Biochemist: The target is ADP-ribosylation factor-like protein 2b from Giardia, and the binder is an 81-residue minibinder.

Target sequence: MGFLSVLRAIKASENEARVLVVGLDCSGKTTIVSSLLGKPLTEIAPTLGFKISTWRPQNTSMAVALWDVGGQQTIRTYWRNYFSSTDALIWVVDSTDRRRMDTCRKALSEVLHAERLQGCPVMILCNKQDIPSALSVEEISAAITLDALCSNRKWAVLPCSAMSRQGLDEAFSWLLSELLIDSGNAREDDNLETAIW

Starting binder: SNEEKEAFDEVIELVKQDPNSHAFYELEFFYMMYLEARAEGDEEELEEAQREMLKILEAFLKEKGKDVSLAEKALKWLFSQ

Computed backbone of the complex, before any changes:
């Protein structure tokens, strides 16, 4: 009855999709969110817990809450409290981090096996493609075995660079399309009555 | 104390006036962490959750132009419940 119930009662009541942004430490999660929103990249501070940013795509009433989740191990066990409200997952890969691809595969597998994320669309962002030594999307997909890990859900793997903004518009257009499809399926009387784009 | 309860009530009213603030989702996360740490007797996680909640609430109050010392008073009352 206490404080938690008060916080939940005043949470946003608008059409807001919740998207978790996860990945190994130093993969560029916070930088991707800042770059998408047009914020200065020189203001990036290490994320120790959750940081939530709202993306409001043009020509839609949908707001997207991007939950930038810090990689601190002390908060990982509490992520599950938010999984059941998650509409999509973004997994960020550092494309230059050849040594940790197996670690990335194992961590992603643990997240995708969470019961409350079953059926949740997943977007894999191969970040840091502006760096010449970056692995290709195909190399990363093979190293992490994305076809096997993601075969039972809607998914995409896409190149990007948070620093140059390359690929972000394409990636988030895919994500928005998946979020609107799920919303439209839940409320079929809303499809096509207006041009919202 | 009455002063701490009054500070808590004032904070709650400020929170209700800004229902779209993301600070509330962050507070919810750390308050759940606090509750689980308290139940398990994990003093390190408990103190970490309390520090993060204080940072979030102080930032919220500063953004609203309010006395940030209200955050510590409000949280002292909350954690005594």
């Amino acid at each position: 009855m206490g404080f938690l119930s008060v916080l939940r009662a005043i949470k946003a009541s608008e059409n807001e999709a919740r998207v978790l942004v996860v990945g190994l430490d130093c993969s560029g999660k916070t930088t991707i969110v800042s770059s998408l929103l047009g914020k200065p990249l020189t203001e990036i501070a290490p994320t120790l817990g959750f940081k939530i940013s709202t993306w409001r795509p043009q020509n839609t009433s949908m707001a997207v809450a991007l939950w930038d989740v810090g990689g601190q191990q002390t908060i990982r066990t509490y992520w599950r409290n938010y999984f059941s409200s998650t509409d999509a997952l973004i997994w960020v890969v550092d494309s230059t981090d050849r040594r940790r691809m197996d670690t990335c595969r194992k961590a992603l597998s643990e997240v995708l096996h969470a019961e409350r994320l079953q059926g949740c669309p997943v977007m894999i962002l191969c970040n840091k493609q502006d760096i010449p030594s970056a692995l290709s999307v195909e190399e990363i997909s093979a190293a992490i075995t994305l076809d096997a890990l993601c075969s039972n859900r809607k998914w995409a793997v896409l190149p990007c660079s948070a620093m140059s903004r390359q690929g972000l518009d394409e990636a988030f257009s895919w994500l928005l399309s998946e979020l609107l499809i799920d919303s439209g399926n839940a409320r079929e009387d809303d499809n096509l009555e207006t041009a919202i784009w | 104390s009455n002063e701490e309860k009054e500070a808590f009530d004032e904070v709650i009213e400020l929170v209700k006036q800004d229902p779209n603030s993301h600070a509330f989702y962050e507070l919810e996360f750390f308050y759940m962490m606090y509750l689980e740490a308290r139940a398990e007797g994990d003093e390190e996680e408990l103190e970490e959750a309390q520090r993060e909640m204080l940072k979030i609430l102080e930032a919220f109050l500063k953004e609203k132009g309010k006395d940030v010392s209200l955050a510590e008073k409000a949280l002292k009352w909350l954690f005594s419940q």

What does the site look like?

Structural biologist: It spans the target's N-terminal helix, neighbouring strands and loops, and another short helix. All structures and effects here are computed predictions, and none has been confirmed by experiment. Each round is compared with the parent, the best design so far.

Biochemist: Round 1 is E26M, in the binder's second helix. What does the glutamate touch?

Structural biologist: The starting binder can't be placed reliably, so that is unknown. Computed binding is essentially unchanged with methionine, and the placement remains uncertain. The start stays the parent.

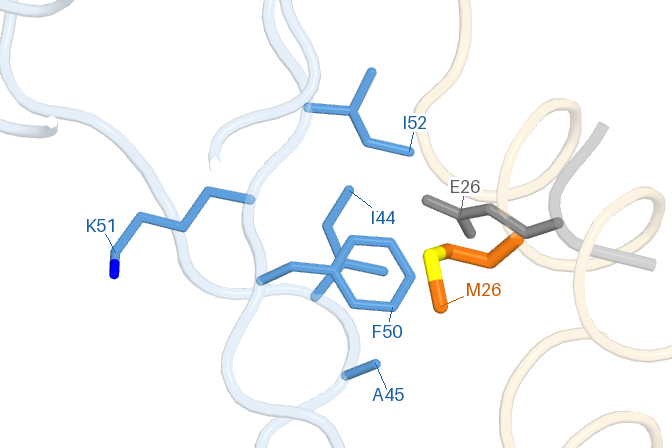
E26M near target F50 and I52, with the old side chain gray, the new one orange and target residues blue. In every panel, a dashed line is a polar contact in that particular model; the discussion ignores those that don't recur across predictions.

Biochemist: What about V15L, in the first helix?

Structural biologist: The valine's contacts are equally uncertain. This is a predicted gain and becomes the parent. The binder now has a defined position, though L15 only grazes target L7. So slight a contact hardly explains the result; leucine's greater preference for helices may contribute.

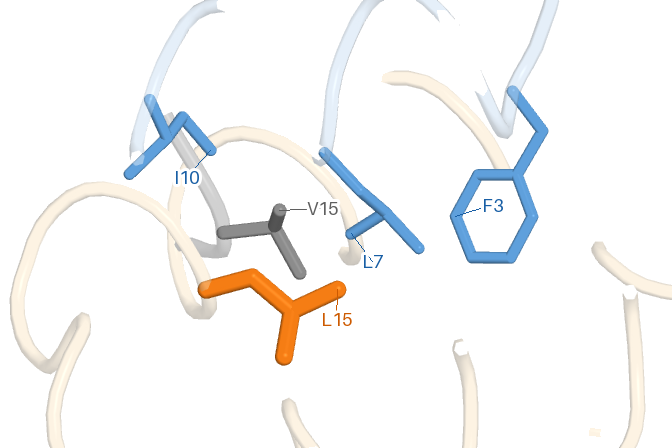
V15L with target F3, L7 and I10.

Biochemist: Round 3 puts N20R in the loop after that helix.

Structural biologist: N20 just brushes target K11, E14 and R56. The modelled interaction gets stronger, and the mutation is kept. R20 forms a salt bridge with target E14 and lies against target R56 despite their like charges. Binder H22 gains contacts with target S53 and T54, as does binder Y25 with target R18. The longer, charged side chain probably secures this end of the interface.

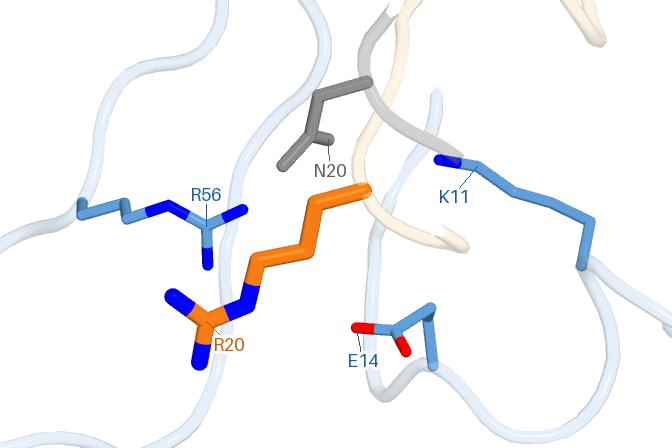
N20R with target K11, E14 and R56.

Biochemist: How does Y31I fare, in the second helix?

Structural biologist: Y31 rests on target F3 and L4. The predicted loss is large, so tyrosine stays. Isoleucine touches the same pair, and binder Y25 gains a hydrogen bond to target K11, but binder H22 loses contacts along target I52, S53 and T54. A branched side chain may seat the helix differently from a flat ring.

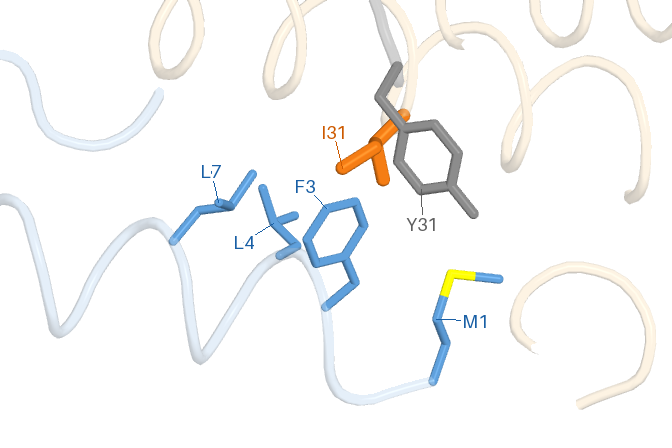
Y31I beside target F3, L4 and L7.

Biochemist: And P19Y, back in the loop?

Structural biologist: P19 touches target E14, and its backbone hydrogen-bonds to target K11. Computed binding goes down, and the parent stands. Tyrosine contacts target I10 and E14, but the backbone bond is gone. Proline's rigidity likely holds the loop in shape for it.

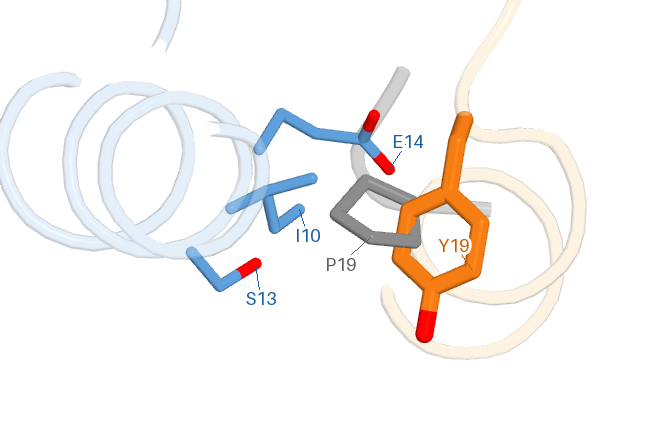
P19Y near target I10, S13 and E14.

Biochemist: Round 6 is E28Q, in the second helix.

Structural biologist: E28 sits against target L4 and forms a salt bridge with target R8. The predicted effect is strongly negative, so E28 remains. With glutamine, the binder no longer has a reliable position. The two side chains are similar in size, which suggests that the charge is what matters.

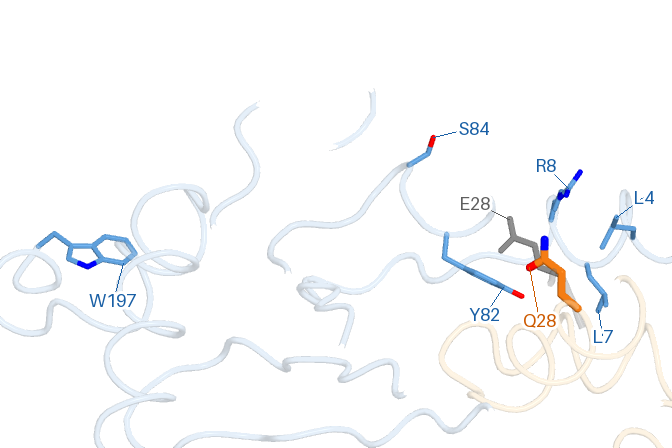
E28Q with target L4, L7 and R8.

Biochemist: What happens one turn away, with Y25D?

Structural biologist: Y25 nestles among target K11, E16, R18, I52, A65 and W67, hydrogen-bonding to that glutamate. The mutation is expected to hurt and is dropped. Aspartate forms a salt bridge with target K11 and still touches target I52, but sits near the negative target E16. Binder P19 also loses its contacts. Lost packing and repulsion probably outweigh the new bridge.

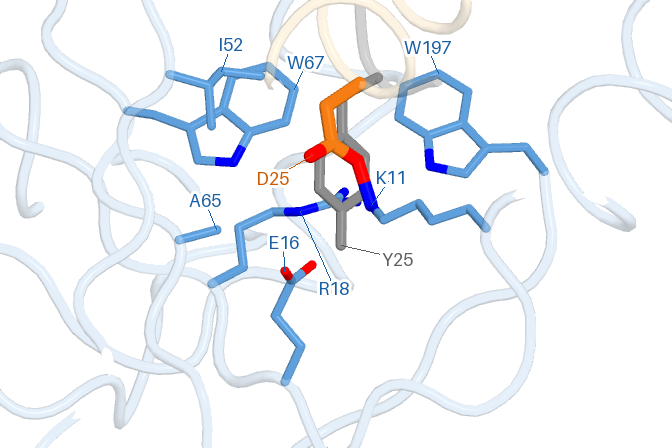
Y25D among target K11, E16, R18, I52 and W67.

Biochemist: Round 8 returns to the proline with P19E.

Structural biologist: The parent's P19 still meets target K11 and E14. Computed binding goes down sharply, so proline is retained. Glutamate only skims target E14, binder R20 loses its salt bridge there, and binder H22 lets go of target S53 and T54. An acid beside an acid may compound the cost of a looser loop.

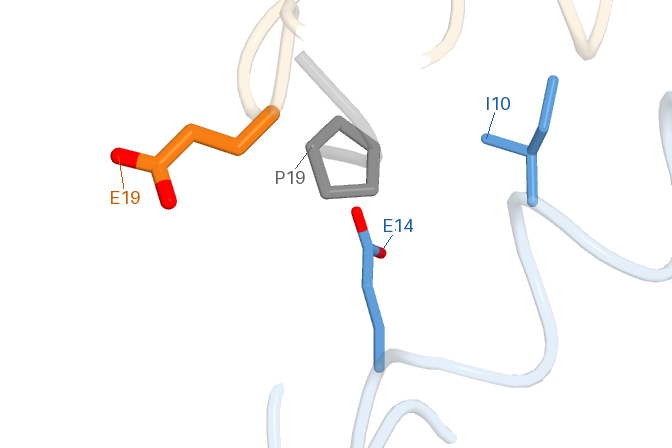
P19E beside target I10 and E14.

Biochemist: What does the charge reversal E45R do in the third helix?

Structural biologist: E45 lies against target Y78. The predicted effect is positive, making this the parent. Arginine keeps that contact, and binder M53 now reaches target F3. Arginine may suit the aromatic ring better, though the contacts don't settle the reason.

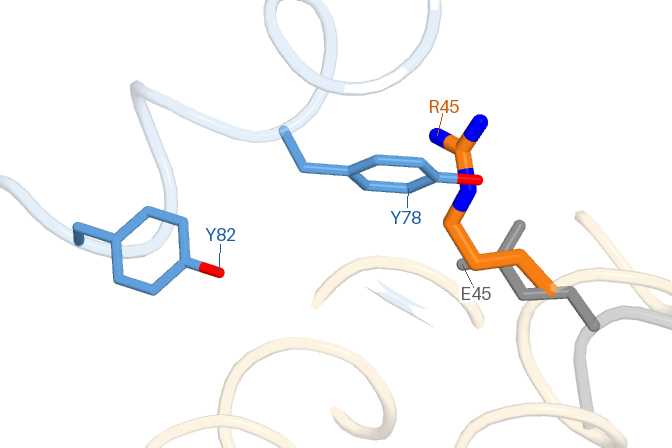
E45R with target Y78 and Y82.

Biochemist: Round 10 is F24K, early in the second helix.

Structural biologist: F24 leans on target L7, I10 and K11. The modelled interaction gets weaker, and lysine isn't kept. It forms a salt bridge with target E16 but leaves target L7. Other contacts rearrange, with hydrogen bonds lost from binder P19 and H22. This spot seems to prefer a nonpolar side chain.

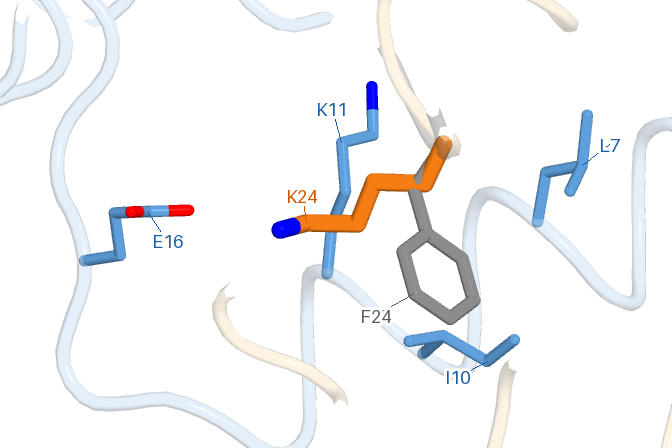
F24K with target L7, I10, K11 and E16.

Biochemist: And Q81F, at the binder's C-terminus?

Structural biologist: Q81 has no consistent partner on the target. The result is a predicted loss, leaving the parent unchanged. Phenylalanine reaches target I196, while binder F30 loses target F50 and binder M53 loses target F3. Engaging the target's tail may compromise packing at the main site.

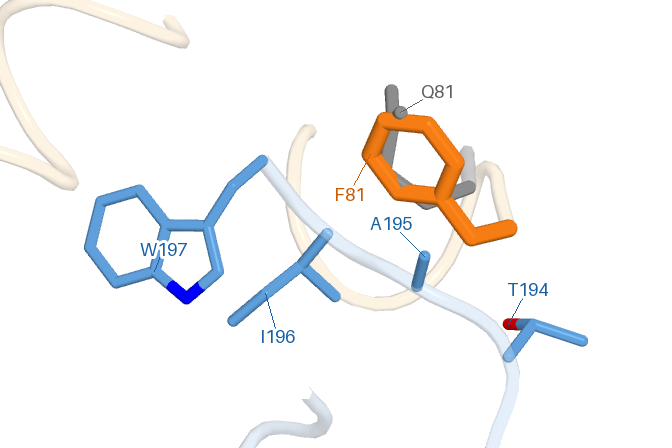
Q81F near target A195, I196 and W197.

Biochemist: How about L35Y, in the second helix?

Structural biologist: L35 makes only glancing contact with target L4. Tyrosine is expected to hurt, so leucine stays. The ring meets target I196 and the binder shifts, picking up target I44 and A45 while its H22 loses target I52 and T54. The extra bulk plausibly favors a poorer alignment.

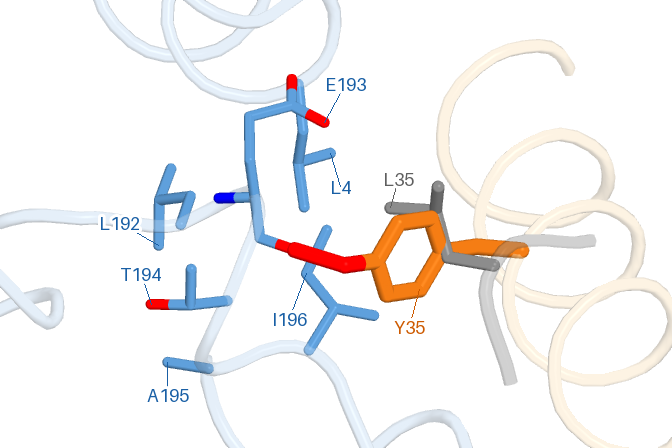
L35Y with target L4, E193 and I196.

Biochemist: Round 13 enlarges a ring in that helix, with F29W.

Structural biologist: F29 fits among target F50, W67, N81 and Y82. Computed binding goes down, and the mutation is set aside. Tryptophan trades target N81 for L48, and binder H22 again loses its hydrogen bonds. The larger ring may fit only by displacing the helix.

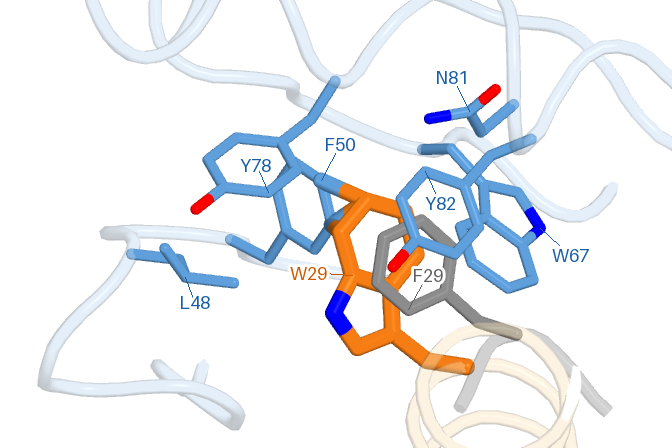
F29W among target L48, F50, W67 and Y82.

Biochemist: What about changing that histidine itself, with H22E?

Structural biologist: H22 touches target I52 and S53, and hydrogen-bonds to target T54 and the I52 backbone. The predicted effect is negative, so histidine remains. Glutamate bonds to target T54 at both side chain and backbone but leaves target I52, and binder Y25 loses target R18. Histidine can donate a hydrogen bond as well as accept one, which may suit this strand better.

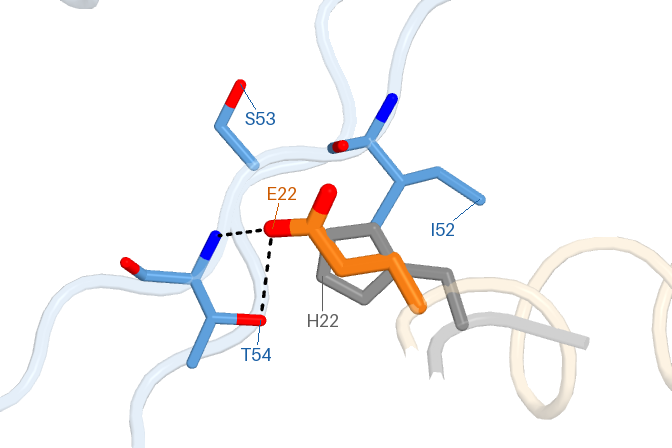
H22E along target I52, S53 and T54.

Biochemist: Round 15 removes a hydroxyl, with Y31F.

Structural biologist: Y31 still rests on target F3 and L4. The modelled interaction gets weaker, and the parent holds. Phenylalanine keeps both contacts and binder M32 gains target N81, so the contacts don't explain the drop. It is milder than with isoleucine, suggesting that both ring and hydroxyl contribute.

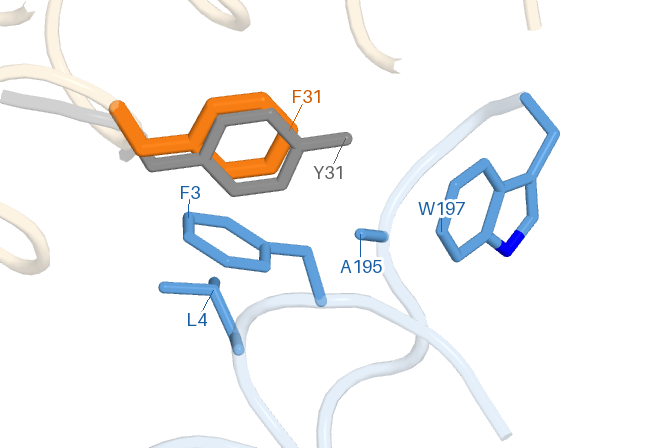
Y31F near target F3, L4 and W197.

Biochemist: And F24I?

Structural biologist: F24 has target L7, I10 and K11 as its partners. Computed binding goes up, and the mutation is carried forward. Isoleucine keeps those partners, and the backbone of binder S21 gains a hydrogen bond to target K11. A smaller side chain that is still nonpolar may let the loop settle closer.

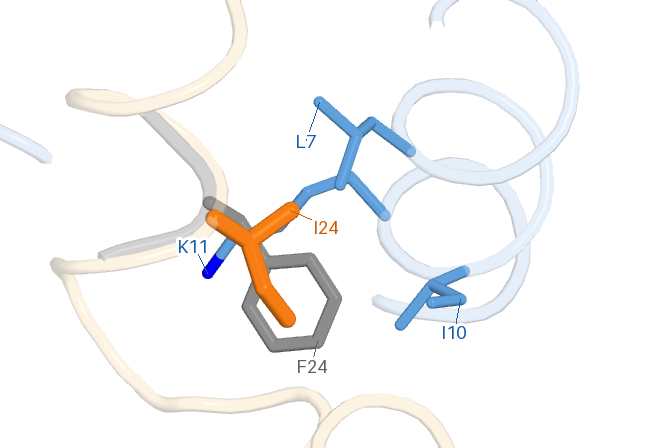
F24I against target L7, I10 and K11.

Biochemist: Which design comes out best overall?

Structural biologist: V15L+N20R+F24I+E45R, a large predicted gain over the start, with a confidently modelled interface.

Its sequence: SNEEKEAFDEVIELLKQDPRSHAIYELEFFYMMYLEARAEGDEERLEEAQREMLKILEAFLKEKGKDVSLAEKALKWLFSQ

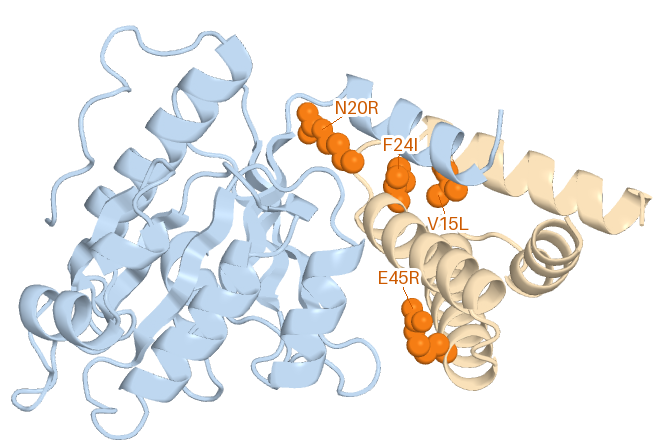
The whole final complex, with the target pale blue, the binder pale orange and side chains that differ from the start as orange spheres.

Biochemist: So what does this target want from a binder?

Structural biologist: The predictions favor an interface carried by the binder's second helix. It needs histidine at 22 for target I52 and T54, tyrosine at 25 between target K11 and the strands, and a negative charge at 28, which in the best design pairs with target R8 and R18. Phenylalanine at 29 suits the aromatic cluster of target F50, W67 and Y82. Along the target's N-terminal helix, the preferred residues are leucine at 15, a compact nonpolar isoleucine at 24 and tyrosine at 31. Around that core, the predictions favor proline at 19, arginine at 20 facing target E14, and arginine at 45 beside target Y78 and Y82.

They disfavor trading the packing at binder positions 24 or 25 for a salt bridge, neutralizing 28, replacing P19 or Y31, and putting an acid at 22. Bulkier rings at 29, 35 or 81 are also expected to hurt: each makes new contacts while giving up others at the main site.